A tryptophan on a β-strand marks the surface we are going to look at today. Around it lie a loop carrying a methionine and helices bearing several acidic residues and a tyrosine. The target was a Ras-related protein Rab from Eumetazoa, and the binder was a 76-residue minibinder.

The target sequence was: MDRTFKLLTIGDPGVGKTSLVQRYVHGYYTKDYKATLGVDFALKLVKWSDNVTIKLQLWDIAGQERFTSMTRVYYRDAHACIIMFDLTQRSSFQNALKWKADLDSKCCQEDGSSVPCILLANKCDLSRREVNQDEIESFCREQNFIGWTEVSVKEGLMVEESMRYLVNWNNAGA

The starting binder was: SPLRARRRRWRERLLPFVFMPPRPDELPAFLEVVAEISGDAAEEARRELRSSKDPPSAARRLARAFYQRLKEADEQ

Structure prediction before any mutation:
Amino acid sequence: MDRTFKLLTIGDPGVGKTSLVQRYVHGYYTKDYKATLGVDFALKLVKWSDNVTIKLQLWDIAGQERFTSMTRVYYRDAHACIIMFDLTQRSSFQNALKWKADLDSKCCQEDGSSVPCILLANKCDLSRREVNQDEIESFCREQNFIGWTEVSVKEGLMVEESMRYLVNWNNAGA
Amino acid sequence: SPLRARRRRWRERLLPFVFMPPRPDELPAFLEVVAEISGDAAEEARRELRSSKDPPSAARRLARAFYQRLKEADEQ
């Protein structure tokens, strides 16, 4: 009846990961989980069908935790991952490769395959762009992301849809 | 039933294509969804797919554009 999905959000500091989690959850954000662990948790109940409710555990991993041994602990048993970068900050796109490699080296599904990962290109509401769609598409294909889209956490563009896509993708396996 | 319910159904059908481009053999199914929206949308989509060097990627961008137009129409 109830299922728990562990969803990670990873990416450089300032790309909008925390804002994504807060906007999506809308008041269901626990601040009592200590910042000393480098991660915050949020819980969202998503009605999937009349009889099925999915419990999404959103793990917001601090951007400065990349490449530390603690990410192995944080990544453990994740069902899916969001990698976020900022369309106006090319370095955050370049570092998405490093985040994906870090995730893939430390976490896998039960069958040994990579954890399903979606790429979100944030701040699409801003006209100044340092990354174009063709290079994002090539990157996603090369790195085996399950999808990508442009989002604006500030404007709420594609935020709910991205979460719905992840939920649908994970439930298609059930 | 209200026009809002139809737009929601069309958005639900488009959503997978927003995140994952249709394979070449899925492009006809994509165009069928678009044609249910309108003949003008179908013509726009056919034109864009014919002119693209990567029709699956063009279909993904079209799916996003149609999705957002439908969402904005419901928010009026």

The tryptophan was the target's Trp148, followed along its strand by Thr149 and Glu150. Nothing here was measured at the bench: every structure and outcome came from a model that predicts structures. Each trial made substitutions in the binder and was compared with the best design up to that point, which I will call the reference. Our initial reference was the starting binder, which the model could not place on the target with confidence.

The first trial combined Met20Arg and Arg64Tyr, and it came out far ahead in the prediction. The binder now had a defined position. Tyr64, on its fourth helix, hydrogen-bonded to the backbone of the target's Glu150 and lay against Glu150 and Met158, while Arg20, in a binder loop, only grazed the target's Ile146 and Tyr165. Tyrosine offers both a broad ring and a hydroxyl, which plausibly suited this partly polar patch, although the credit cannot be divided between the substitutions. Both were carried forward in the new reference.

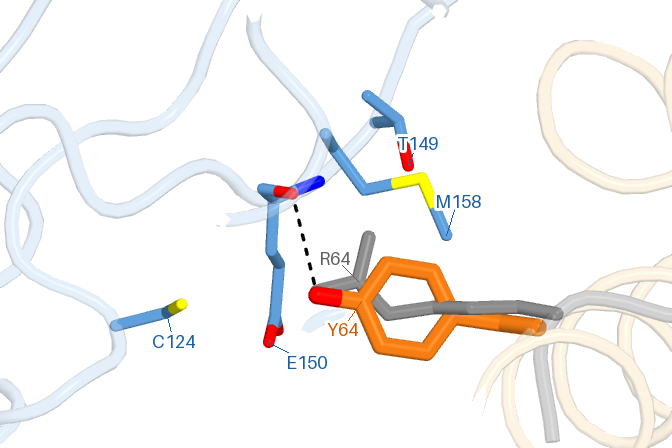
Arg64Tyr is shown near the target's Thr149, Glu150 and Met158, with the old side chain gray, the new one orange and target residues blue. Only one of the repeated predictions is pictured each time, with dashes for its possible hydrogen bonds; some don't hold up in repeat predictions, and the text doesn't count them.

The second trial, Pro21Ile, came out far behind in the prediction. The binder's Pro21 had rested against the target's Glu137, and with isoleucine there the model no longer settled on a placement. Proline restricts the backbone, so it may have held this loop in a useful shape. The reference kept its proline.

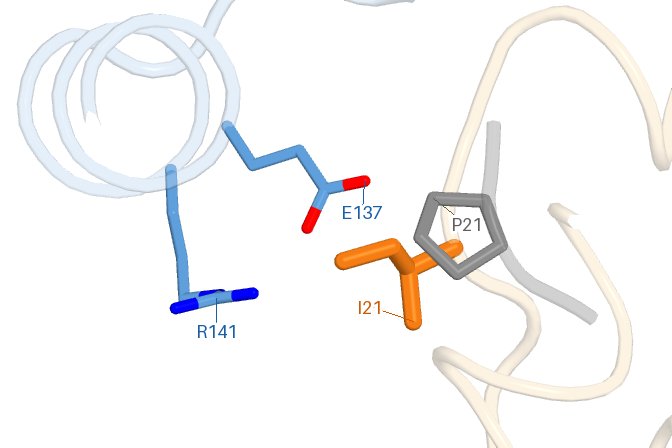
Pro21Ile is shown with the target's Glu137 and Arg141.

In the third trial, Leu15Tyr with Tyr64Glu came out behind the reference. Leu15, on the binder's first helix, had touched the target's Glu161. Tyrosine reached further, contacting Arg164 and Tyr165 as well and hydrogen-bonding to the backbone of Glu161 and Tyr165. The binder's Glu12 also gained a salt bridge to Arg164. But Glu64 gave up the tyrosine's contacts and put a negative charge beside the target's Glu150, and the binder's Val18 came away from Met158. Those losses may have outweighed the gains, and neither substitution was kept.

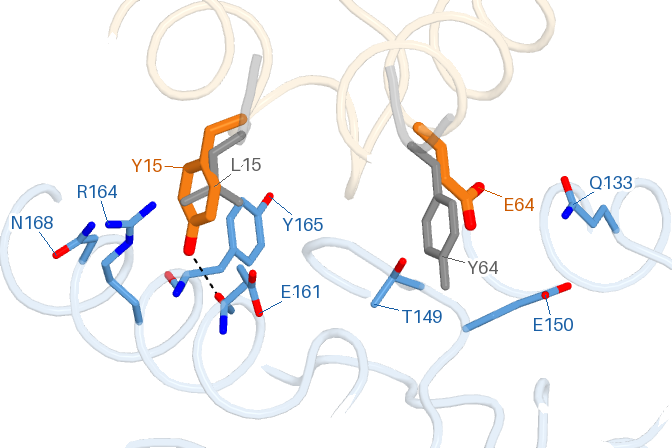
Leu15Tyr and Tyr64Glu are shown with target residues including Glu150, Glu161, Arg164 and Tyr165.

Arg60Lys, the fourth trial, put the design far ahead in the prediction. On the binder's fourth helix, Arg60 had lain against the target's Trp148, with a hydrogen bond to Gln133 and a salt bridge to Glu137. Lysine stayed against the tryptophan but exchanged those polar links for a hydrogen bond to the Trp148 backbone. The binder's Val18 also gained a backbone hydrogen bond to Thr149. My reading is that the slimmer side chain let the binder sit better along the strand. This became the reference.

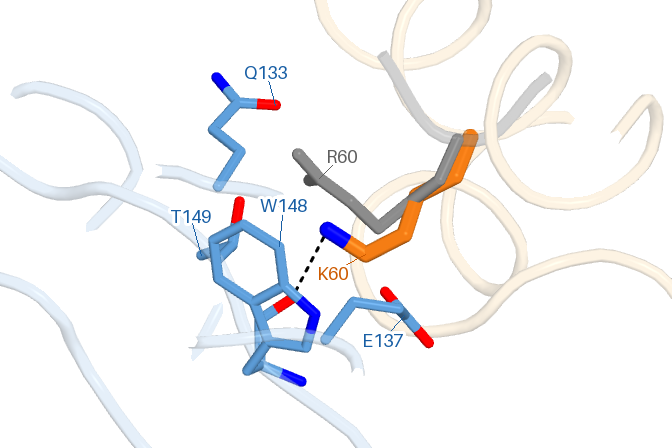
Arg60Lys is shown with the target's Gln133, Glu137, Trp148 and Thr149.

The fifth trial paired Phe19Lys with Arg20Phe and fell far behind in the prediction. The binder's Phe19 had shared a backbone-to-backbone hydrogen bond with the target's Trp148, while nestling among Thr149, Glu161, Ser162 and Tyr165. Arg20 had been only marginally involved. After the substitutions, no reliable placement remained. Replacing a well-packed ring with a charged chain seems the likelier cause, but this pair could not prove it, and it was dropped.

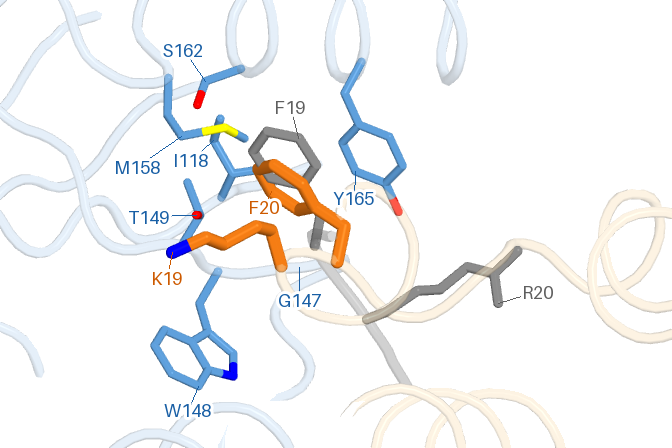
Phe19Lys and Arg20Phe are shown with target residues including Trp148, Thr149, Ser162 and Tyr165.

With Val33Leu, the sixth trial came out ahead in the prediction. Neither valine nor leucine at this position on the binder's second helix made lasting contact with the target, so the contacts do not explain the gain. Leucine favors helices more than valine does and might have steadied the fold. It joined the reference.

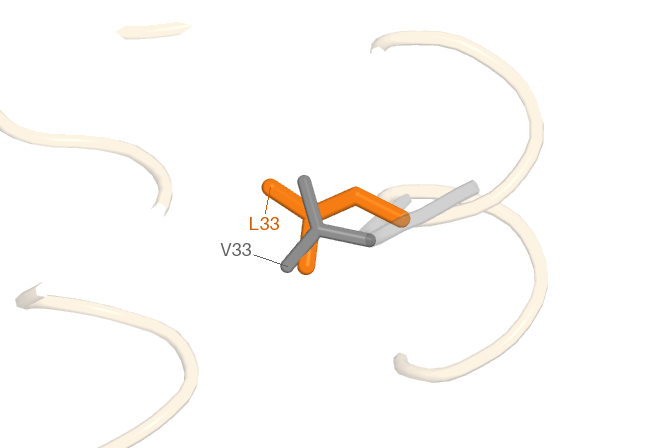
Val33Leu is shown, with no target residue near enough to draw.

The seventh trial, Lys60Arg, came out behind. Arginine recovered its links to the target's Gln133 and Glu137, but the hydrogen bond to the Trp148 backbone disappeared, as did the one from the binder's Val18 to Thr149. So we saw the same preference from the opposite direction: bonding to the strand seemed to be worth more than the salt bridge. Lysine stayed.

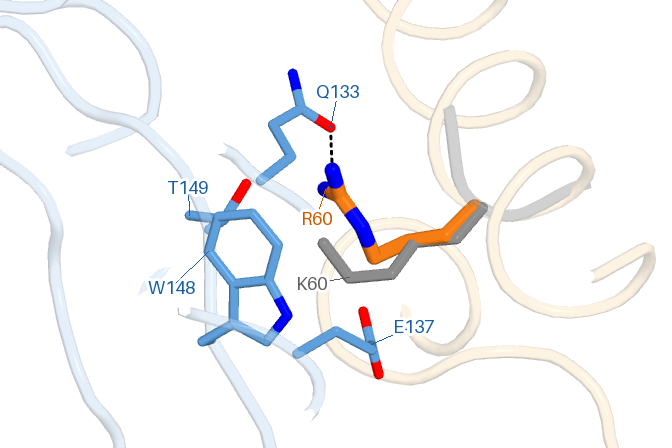
Lys60Arg is shown with the target's Gln133, Glu137, Trp148 and Thr149.

Asp54Asn, in the eighth trial, finished about level with the reference. This binder loop position had no persistent contact with the target in either form, which fits its indifference to losing a charge. The reference was unchanged.

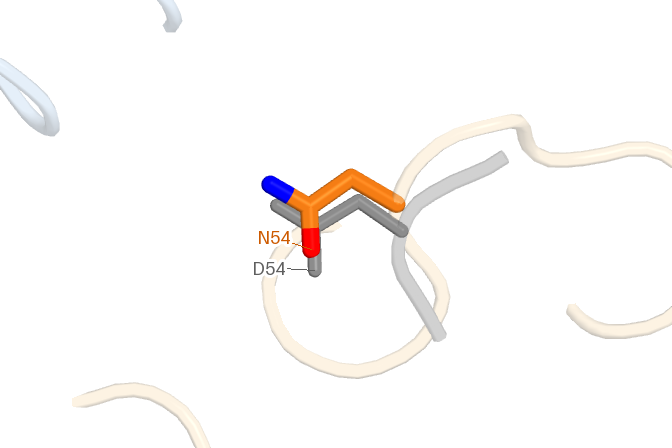
Asp54Asn is shown, with no target residue within drawing range.

The ninth trial, Glu72Ala, also ended roughly even in the prediction. Although it sat on the binder's fourth helix, neither side chain engaged the target consistently. The alanine was not adopted.

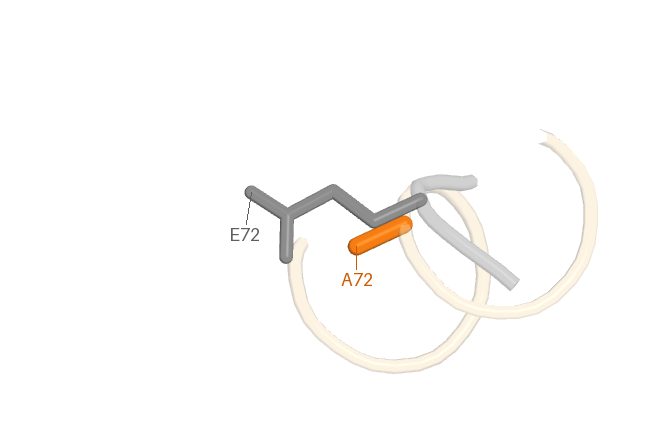
Glu72Ala is shown, with no target residue close enough to appear.

For the tenth trial, Pro16Gly together with Tyr64Phe came out behind in the prediction. At binder position 16, proline and glycine alike merely brushed the target's Tyr165. Phe64 still lay against Glu150 and Met158, but without a hydroxyl it lost the hydrogen bond to the Glu150 backbone. The bond between the binder's Val18 and Thr149 went too. The hydroxyl may well have mattered, though a flexible glycine in the first helix could also have been costly. Both were set aside.

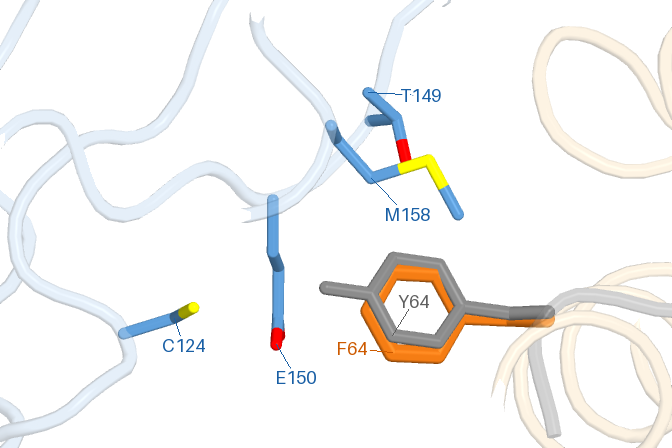
Tyr64Phe is shown with the target's Thr149, Glu150 and Met158.

The eleventh trial, Pro16Ile plus Ser57Asp, likewise landed behind the reference. Isoleucine, like proline, scarcely met the target's Tyr165. On the binder's fourth helix, Ser57 had skimmed Glu137, and aspartate brought a negative charge close to both Asp134 and Glu137 of the target. The binder's Arg61 lost its contact with Gln133, and Val18 its bond to Thr149. Repulsion is a reasonable explanation, though it was not tested separately, and the pair was discarded.

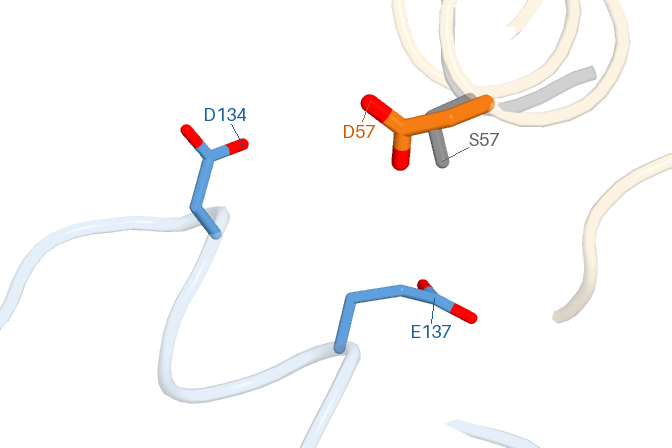
Ser57Asp is shown with the target's Asp134 and Glu137.

Tyr64Lys, on its own in the twelfth trial, came out far behind in the prediction. Lysine still hydrogen-bonded to the backbone of the target's Glu150 and touched Met158, and it even added a hydrogen bond to Thr149. Yet it no longer packed against Glu150, and the binder's Val18 bond to Thr149 and Arg61 contact with Gln133 were lost. Hydrogen bonding apparently could not make up for the missing ring, so tyrosine remained.

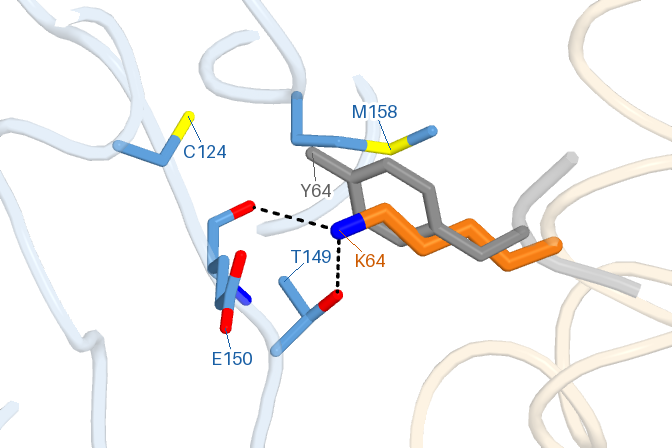
Tyr64Lys is shown with the target's Thr149, Glu150 and Met158.

In the thirteenth trial, Arg20Gly and Lys71Arg left the design far behind. The binder's Lys71 had formed a salt bridge with the target's Glu161, whereas arginine only grazed Leu157. Glycine gave up the faint contacts of Arg20. Elsewhere, the binder's Phe19 gained contact with Met158 and its Asp54 paired with the target's Arg141, but Val18 lost hold of Thr149 and Met158, and Tyr64 lost its bond to Glu150. A looser loop, the broken salt bridge or both may have shifted the binder. Neither substitution was retained.

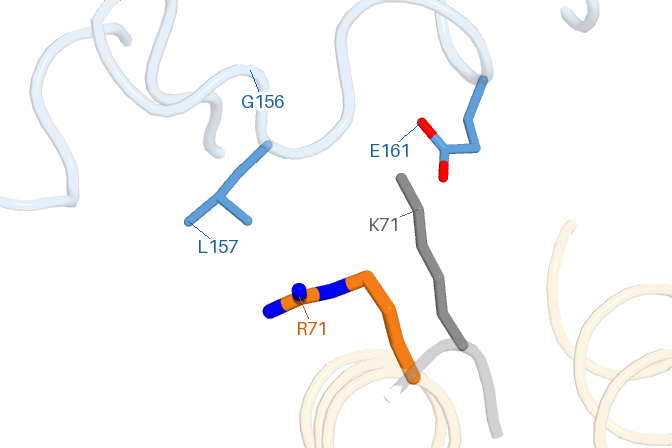
Lys71Arg is shown with the target's Gly156, Leu157 and Glu161.

The fourteenth trial tested Phe19Gln alone, and it came out far behind in the prediction. Glutamine preserved the backbone bond to the target's Trp148 and the contacts with Thr149 and Tyr165, but lost those with Glu161 and Ser162. The binder's Val18 again lost its bond to Thr149. This suggested that the space between strand and helix needed a bulky nonpolar side chain, and the reference kept phenylalanine.

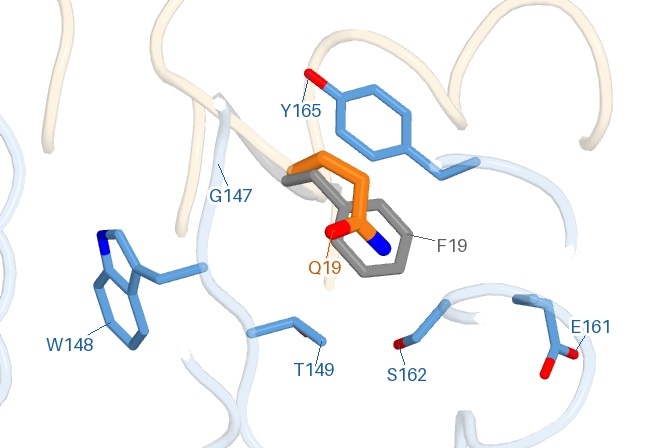
Phe19Gln is shown with target residues including Trp148, Thr149, Glu161, Ser162 and Tyr165.

Leu15Tyr with Phe19Ala, the fifteenth trial, fell far behind the reference. Leu15 had touched the target's Glu161 and Arg164, while tyrosine spread across Met158, Glu161, Ser162 and Tyr165 and hydrogen-bonded to Ser162. Alanine kept the backbone bond to Trp148 but packed only against Tyr165. The binder also lost the Val18 bond to Thr149 and the Gln68 contact with Met158. A ring arriving from position 15 seemingly could not replace the one at 19, and the pair was not kept.

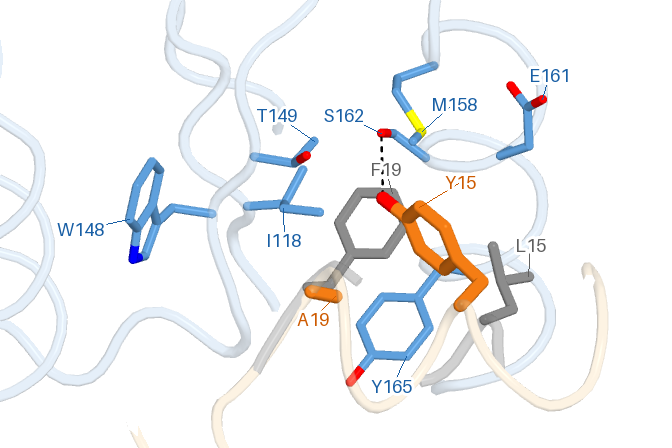
Phe19Ala and Leu15Tyr are shown with target residues including Trp148, Met158, Glu161, Ser162 and Tyr165.

The best design overall was therefore the one from the sixth trial, carrying Met20Arg, Val33Leu, Arg60Lys and Arg64Tyr. It came out far ahead of the start in the prediction, with a confidently modelled interface.

Its sequence was: SPLRARRRRWRERLLPFVFRPPRPDELPAFLELVAEISGDAAEEARRELRSSKDPPSAAKRLAYAFYQRLKEADEQ

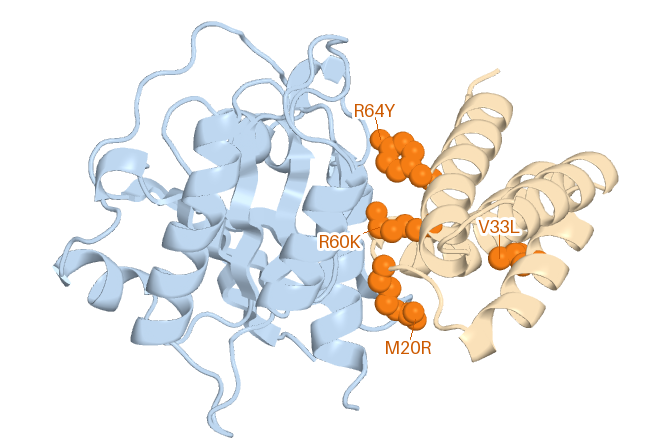
The whole final complex is shown with the target pale blue, the binder pale orange and the side chains that differ from the start as orange spheres.

So what did this target want from a binder? Above all, the predictions favored hydrogen bonds along its Trp148 to Glu150 strand, supplied by the binder's Val18, Phe19, Lys60 and Tyr64. They favored a large nonpolar ring at 19, lysine over arginine at 60, and tyrosine at 64, along with proline at 21 and, away from the interface, leucine at 33. Around that core, the binder's Val18, Tyr67 and Gln68 covered the target's Met158, Leu15 and Tyr67 met Glu161 and Arg164, Lys71 paired with Glu161, and Arg61 rested on Gln133. The things to avoid, by these predictions, were a small or polar residue at 19, loss of the ring at 64 and, less certainly, acidic side chains facing the target's Asp134, Glu137 or Glu150.